Scientist: What is the target?

Colleague: A putative N-acetyltransferase from Aeromonas diversa, possibly just one domain of it.

Scientist: Our binder is a nanobody, numbered sequentially rather than by an antibody scheme.

The target sequence: MTLTLRYEPLQSHHLKALAEVLMSPAVYQHIGGEVPPLHQFTLGLERAIAGPPAHCQDQRWLNYLVRSESGAILGRLEATIHHQIAEVAFLLSPDYWGRGIGTRALTWLHDEIYRVSGVREYWATTVHDNLRCQHLLTRCGYQGCAVPTHPLLSYDEGDLVFRYIMAV

The starting nanobody: EVQLVESGGGLVQPGGSLRLSCAASGFTFSSNDMSWVRQAPGKGLEWVSYISSGGDTINYADSVKGRFTISRDNSKNTLYLQMNSLRAEDTASYYCARDTALAIYYDVWGQGTLVTVSS

Backbone model:
């Protein structure tokens, strides 16, 4: 039986429960390497919830919680829309890896980005050692490519870059 | 690994000044826009100031404009916040961060530095 997923805008009252499912060494292995203290985990999420500051007026920030029908929190989705592209990011609880949930969540995110903005060109970055993320992106139709000439906000030197143009 | 270490906080009287520093490592500092944010006791997070990677674009929250000055030294991988004419409402923990739109990349924060403005 397929687990039913729900998606909702990220809000401050979600933060404690998200910390309980995402603050693990496995989640952070490829995004900084260390699990942050709870206070610092929540600072990052509070900034995301607050939305783009005045100097980012050319950007739209989308942040969602992924939840099962039963109410279990599974992870979060993030997109930043700028220059007619969207950069995406996602974290899932390790308890839900290997079940196709990441593919379904990212597919939903693409549809939602398109619905709210008309943008259908999606980009992601990840490190060479994050094979789970690379396989997930490939399953969703992304292809590895060169760093683009336009700004790519999530890119650090040495990252792999993936691009997907969704057919509509 | 990305590290940001804030320093320079302390107790200061109203009208006083402090200079905060943020030492960066584990990423190419000169290629990244940077921000200061703060959190007052019992309050939510408030963005304070932004500086572009080259230092040519700078923004402030209205609450600090004219009193605070952000700067950076890319040769030392260091971000600064000069705080003048301090008020009781500036009391907060101050954090520096890479200014990226993807909050997942903000999950690596320093410990912050406490500024207390009190008589």
């Amino acid at each position: 039986m397929t687990l039913t997923l729900r998606y909702e805008p990220l809000q401050s009252h979600h933060l404690k429960a998200l910390a309980e499912v995402l603050m693990s060494p496995a989640v952070y292995q490829h995004i900084g390497g260390e699990v942050p203290p709870l206070h610092q985990f929540t600072l990052g999420l509070e900034r995301a919830i607050a939305g783009p500051p005045a100097h980012c007026q050319d950007q739209r920030w989308l942040n969602y919680l992924v939840r099962s029908e039963s109410g279990a929190i599974l992870g979060r989705l993030e997109a930043t829309i700028h220059h007619q592209i969207a950069e995406v990011a996602f974290l899932l609880s390790p308890d839900y890896w290997g079940r196709g949930i990441g593919t379904r969540a990212l597919t939903w995110l693409h549809d939602e980005i398109y619905r709210v903005s008309g943008v259908r060109e999606y980009w992601a970055t990840t490190v060479h050692d994050n094979l789970r993320c690379q396989h997930l992106l490939t399953r969703c139709g992304y292809q590895g490519c060169a760093v683009p000439t336009h700004p790519l906000l999530s890119y650090d030197e040495g990252d792999l870059v993936f691009r997907y143009i969704m057919a509509v | 690994e990305v590290q940001l270490v804030e320093s320079g906080g302390g107790l200061v009287q109203p009208g006083g000044s402090l200079r905060l520093s943020c030492a960066a490592s584990g990423f190419t500092f000169s290629s990244n826009d940077m921000s200061w944010v703060r959190q007052a006791p019992g309050k939510g997070l408030e963005w304070v100031s932004y500086i572009s990677s080259g230092g040519d674009t700078i923004n402030y929250a209205d609450s600090v404009k004219g009193r605070f000055t952000i700067s950076r030294d890319n040769s030392k991988n260091t971000l600064y916040l000069q705080m003048n004419s301090l008020r009781a409402e500036d009391t907060a923990s101050y954090y520096c961060a890479r200014d990226t739109a993807l909050a997942i990349y903000y999950d690596v924060w320093g410990q912050g530095t406490l500024v207390t403005v009190s008589s």

Where is the site?

Colleague: It spans the target's helical residues around Arg47, strands carrying Trp61, Arg76 and Glu78, and loops bearing His55 and Asp156. Every structure and outcome here comes from a prediction model, with nothing measured in an assay.

Scientist: What about a mutant with serine 35 to asparagine in CDR1, asparagine 59 to arginine in CDR2 and isoleucine 104 to alanine in CDR3?

Colleague: It is predicted to bind more weakly than the start, and has no reliable pose. Originally, positions 35 and 59 lie by target His55, while Ile104 rests against target Arg76, Ala89, Phe90 and Leu91. Alanine probably leaves that largely hydrophobic patch underfilled, though any swap could contribute.

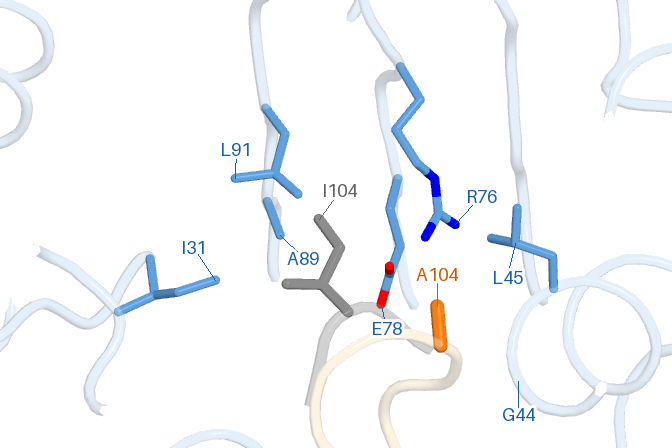
Isoleucine 104 to alanine near target Arg76, Ala89 and Leu91, with the old side chain gray, the new orange and target residues blue. Here and below, any dashes link polar atoms that lie close in one sampled model; the text follows the consensus of the predictions, so the two can differ.

Scientist: And serine 35 to phenylalanine, tyrosine 50 to leucine in CDR2 and leucine 102 to valine in CDR3?

Colleague: A predicted loss, so the start remains the running best. Tyr50 ordinarily touches target His55, and Leu102 reaches target Glu78, Glu87 and Ser154. Valine may be too short, but the model cannot place this mutant with confidence.

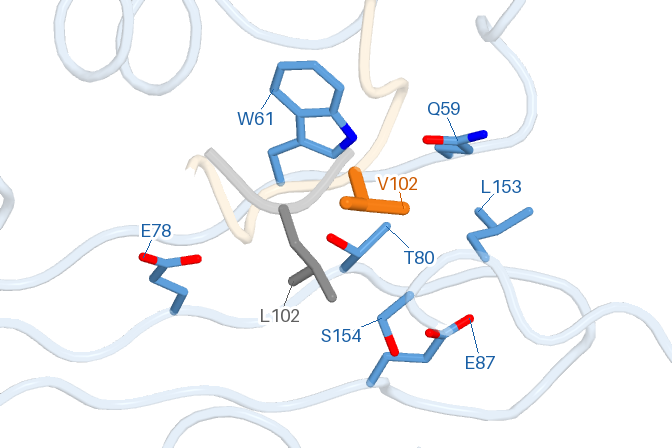
Leucine 102 to valine, with target Glu78, Glu87 and Ser154.

Scientist: How about alanine 101 to proline, alanine 103 to serine and tyrosine 105 to leucine, all in CDR3?

Colleague: This mutant is predicted to bind more tightly and becomes the running best. Proline gives up a backbone hydrogen bond to target Thr80, still touches it and Trp61, and adds Leu153. The Ser103 hydroxyl adds hydrogen bonds to target Arg76 and Glu78, and position 105 moves from target Ser154 to Ala89. Both polar and nonpolar fit may improve, but the swaps share the credit.

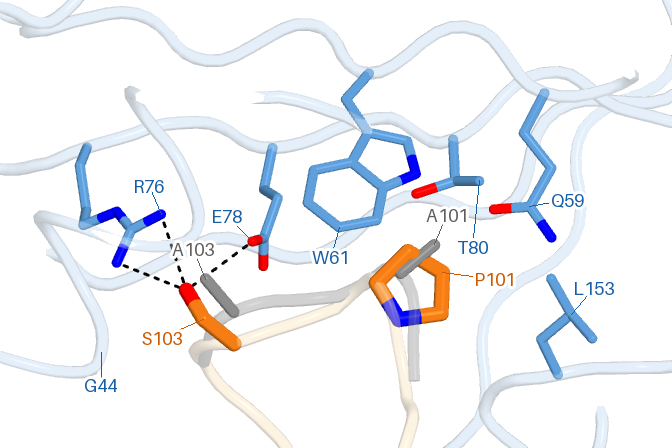
Alanine 101 to proline and alanine 103 to serine, with target Trp61, Arg76, Glu78 and Leu153.

Scientist: On top of that, serine 30 to aspartate in CDR1, with leucine 102 to methionine and tyrosine 106 to serine in CDR3?

Colleague: They are expected to enhance affinity, and all carry forward. Long, flexible methionine keeps leucine's partners and also reaches target Val88. Position 30 has no lasting contact either way. Ser106 gives up tyrosine's hydrogen bonds to target Ser154, Asp156 and Asp159, and binder Thr100 loses one to target Arg47, so the contacts hardly explain the gain.

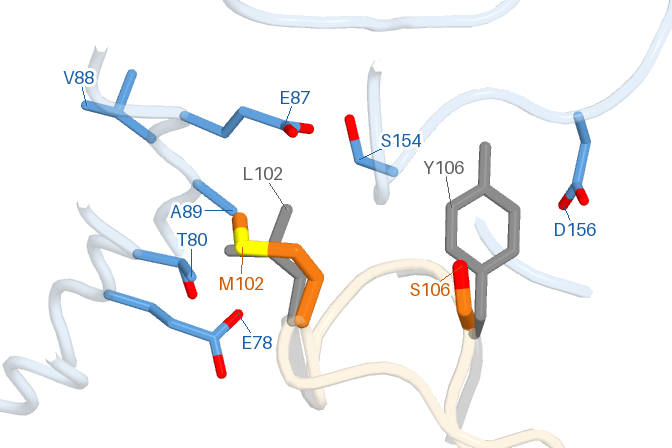
Leucine 102 to methionine and tyrosine 106 to serine, with target Glu87, Val88, Ser154 and Asp156.

Scientist: What does serine 31 to proline do in CDR1?

Colleague: It gives a predicted gain and joins the running best. Neither residue holds a contact with the target, although binder Ser103 now meets target Gly44. Proline restricts the backbone, so it may help indirectly by steadying the loop.

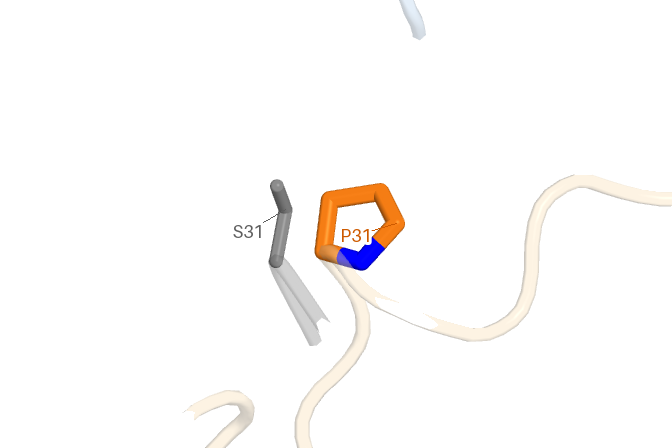
Serine 31 to proline, with no target residue near enough to draw.

Scientist: Suppose we combine tyrosine 50 to leucine with CDR3's arginine 98 to glutamine and isoleucine 104 to phenylalanine?

Colleague: That mutant is much less likely to bind, by the model, and its placement is uncertain. In the running best, Arg98 forms a salt bridge with target Asp156, which neutral glutamine cannot do. Phenylalanine might also crowd the space Ile104 fills.

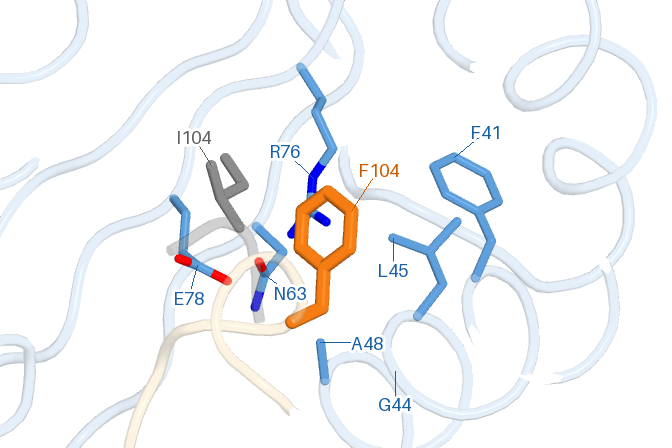
Isoleucine 104 to phenylalanine, laid onto the earlier pose, with target Leu45, Arg76 and Glu78.

Scientist: Within CDR3, what about proline 101 to histidine, isoleucine 104 to leucine and leucine 105 to asparagine?

Colleague: A large predicted loss. Leu104 keeps isoleucine's partners, but His101 leaves target Trp61 for Cys56 and Gln59, and Asn105 leaves target Ala89, only grazing Ile31. Polar replacements plausibly cost hydrophobic contact. Binder Arg98 also loses its backbone hydrogen bond to target Arg47.

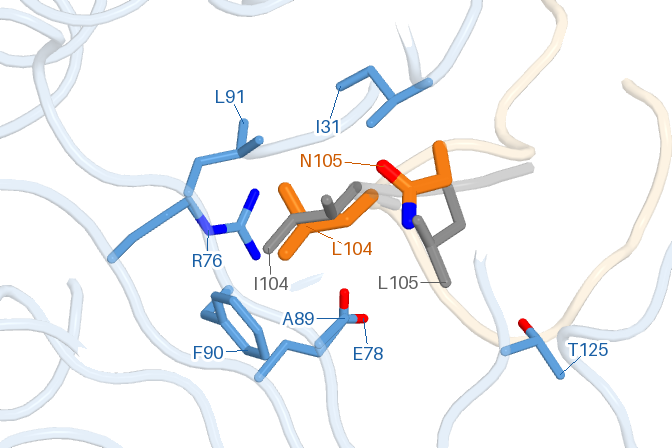
Isoleucine 104 to leucine and leucine 105 to asparagine, with target Ile31, Ala89 and Leu91.

Scientist: And arginine 98 to isoleucine, serine 103 to aspartate and aspartate 107 to isoleucine, in the same loop?

Colleague: Expect these to reduce affinity sharply. The isoleucines remove the salt bridges from position 98 to target Asp156 and from 107 to target Arg47. Asp103 pairs with target Arg76, and binder Asp99 with Arg47, but apparently that does not compensate.

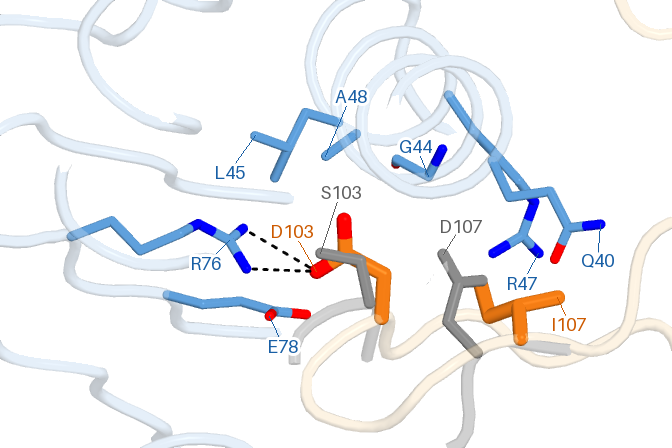
Serine 103 to aspartate and aspartate 107 to isoleucine, with target Arg47, Arg76 and Glu78.

Scientist: What happens with tyrosine 50 to serine, plus threonine 100 to valine and proline 101 to arginine in CDR3?

Colleague: The mutant is predicted to bind more weakly, despite new contacts. Ser50 hydrogen-bonds to target His55, Val100 meets target Pro53, Cys56 and Trp61, and Arg101 pairs with target Asp156. However, proline's contacts disappear and binder Leu105 leaves target Ala89, which may matter more.

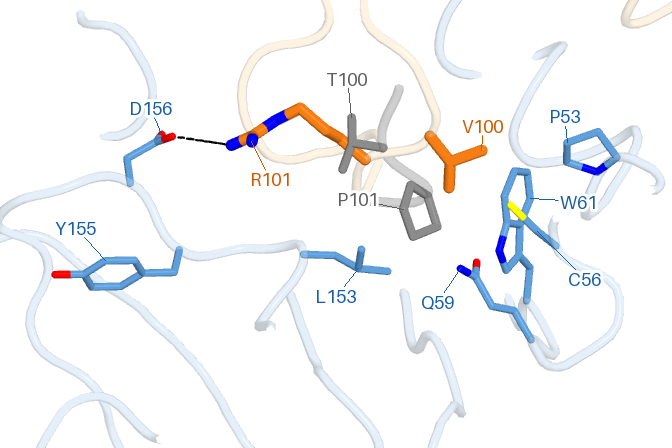
Proline 101 to arginine and threonine 100 to valine, with target Pro53, Trp61 and Asp156.

Scientist: And arginine 98 to asparagine alone?

Colleague: By the model, binding becomes far less likely, and no dependable pose emerges. This single swap shows that Arg98 matters in the predictions, presumably because asparagine has neither the reach nor the charge to pair with target Asp156.

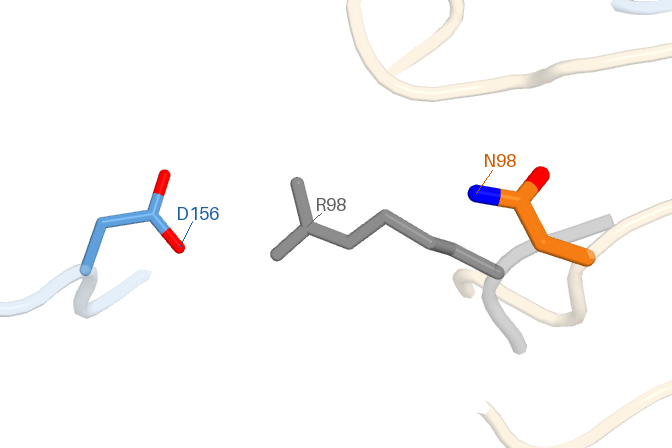
Arginine 98 to asparagine, with target Asp156.

Scientist: What about arginine 98 to aspartate, proline 101 to histidine and serine 103 to asparagine?

Colleague: The predicted loss is large, and the pose shifts. Asp98 keeps the backbone bond to target Arg47 but cannot form a salt bridge with Asp156, which hydrogen-bonds to binder His101 instead. Asn103 moves from target Arg76 and Glu78 to Trp61 and Thr80, while binder Met102 loses target Glu78, Glu87 and Val88. The loop seems to slip from its seat.

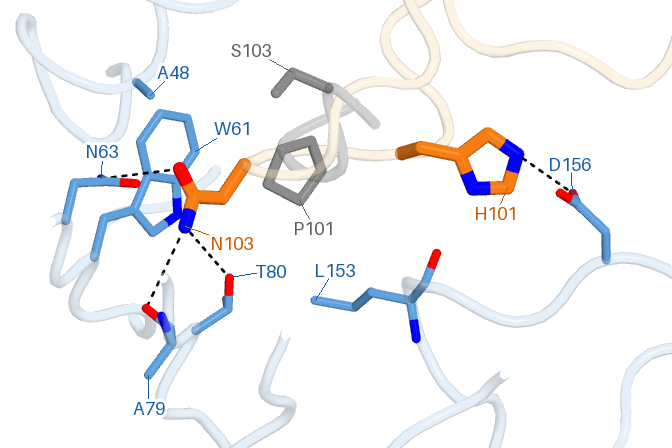
Serine 103 to asparagine and proline 101 to histidine, the old binder laid onto the new pose, with target Trp61, Thr80 and Asp156.

Scientist: How does aspartate 99 to threonine fare in CDR3?

Colleague: It is predicted to bind far more weakly. Asp99 hydrogen-bonds to target His55, whereas threonine makes no stable contact. Neighboring Arg98 also lets go of target Arg47 and Asp156, suggesting that the aspartate helps position this stretch of the loop.

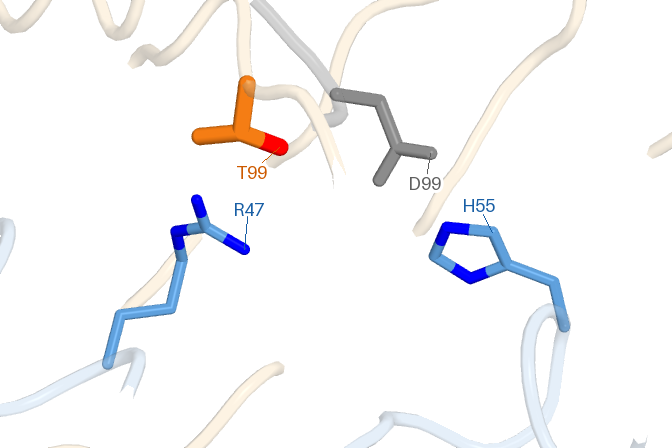
Aspartate 99 to threonine, with target Arg47 and His55.

Scientist: And aspartate 99 to glutamate, serine 103 to isoleucine and isoleucine 104 to phenylalanine?

Colleague: Affinity is expected to fall steeply. The pose is too uncertain to read. Glutamate keeps the charge but may overshoot target His55, and isoleucine lacks the hydroxyl that serine offers target Arg76 and Glu78. The added bulk could also interfere.

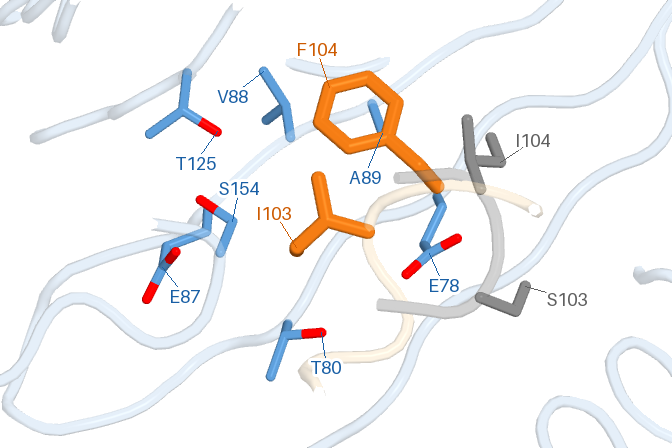
Isoleucine 104 to phenylalanine and serine 103 to isoleucine, with target Glu78, Thr80 and Ala89.

Scientist: What of asparagine 59 to glutamine, serine 103 to lysine and serine 106 to glutamate?

Colleague: That brings a heavy predicted loss. Gln59 adds a hydrogen bond to the backbone of target His55, but Lys103 trades serine's side-chain bonds for a spot beside positive target Arg47, and Glu106 approaches negative target Asp156. Repulsion is a likely cause, and binder Asp107 also loses its salt bridge with Arg47.

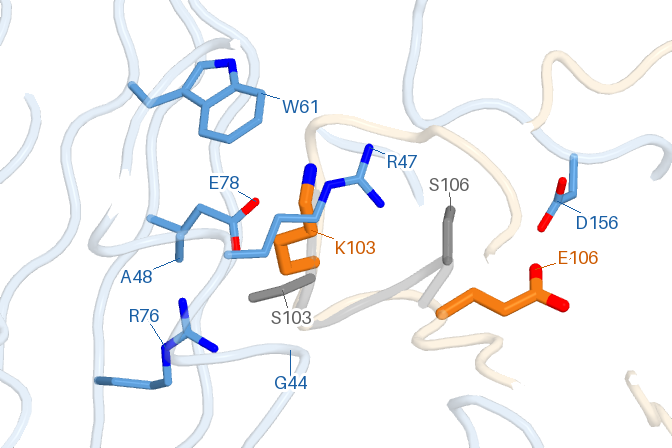
Serine 103 to lysine and serine 106 to glutamate, with target Arg47 and Asp156.

Scientist: And aspartate 99 to glutamate, proline 101 to serine and serine 103 to glycine?

Colleague: This mutant is far less likely to bind, by the model, which finds no convincing pose. Serine and glycine could loosen the loop while forfeiting proline's fit against target Trp61 and the hydroxyl at 103, but the swaps cannot be separated.

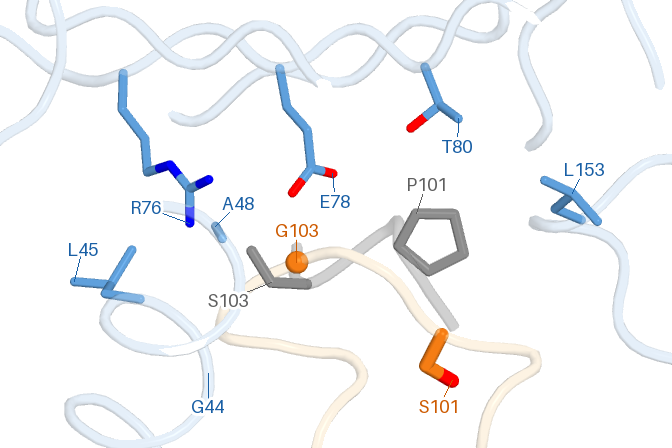
Proline 101 to serine and serine 103 to glycine, laid onto the earlier pose, with target Arg76, Glu78 and Thr80.

Scientist: Which design comes out best overall?

Colleague: The one carrying Asp30, Pro31, Pro101, Met102, Ser103, Leu105 and Ser106. It is predicted to bind much more tightly than the start, with a confidently modelled interface.

Its sequence: EVQLVESGGGLVQPGGSLRLSCAASGFTFDPNDMSWVRQAPGKGLEWVSYISSGGDTINYADSVKGRFTISRDNSKNTLYLQMNSLRAEDTASYYCARDTPMSILSDVWGQGTLVTVSS

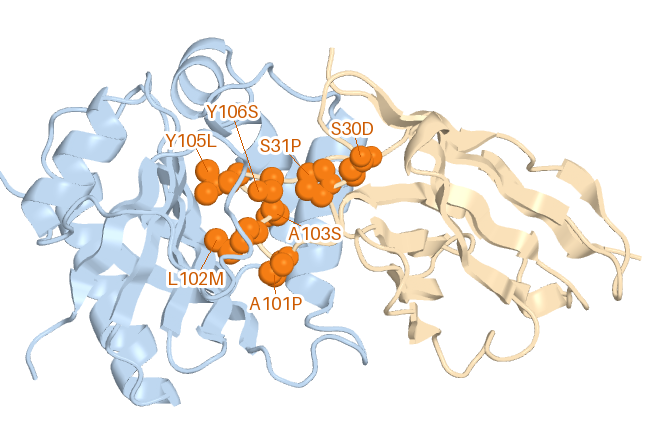
The final complex, target pale blue and binder pale orange, with side chains that differ from the start as orange spheres.

Scientist: So what does this target want from a binder?

Colleague: The predictions favor a CDR3 with Arg98 facing target Asp156, Asp99 at target His55 and a rigid Pro31 in neighboring CDR1. Single swaps support those three choices. Combined swaps suggest Pro101 against target Trp61, a long nonpolar residue at 102, a small hydroxyl at 103 for target Arg76 and Glu78, aliphatic residues at 104 and 105 by target Ala89, and Asp107 for target Arg47.

Around that loop, binder Trp47, Tyr50 and Asn59 flank target His55, while the hydrophobic framework residues Leu45, Tyr95 and Trp109, never varied, cover target Leu43. The predictions disfavor removing the charge at 98 or 99, putting bulk at 103, resizing 104 and placing like charges beside target Arg47 or Asp156.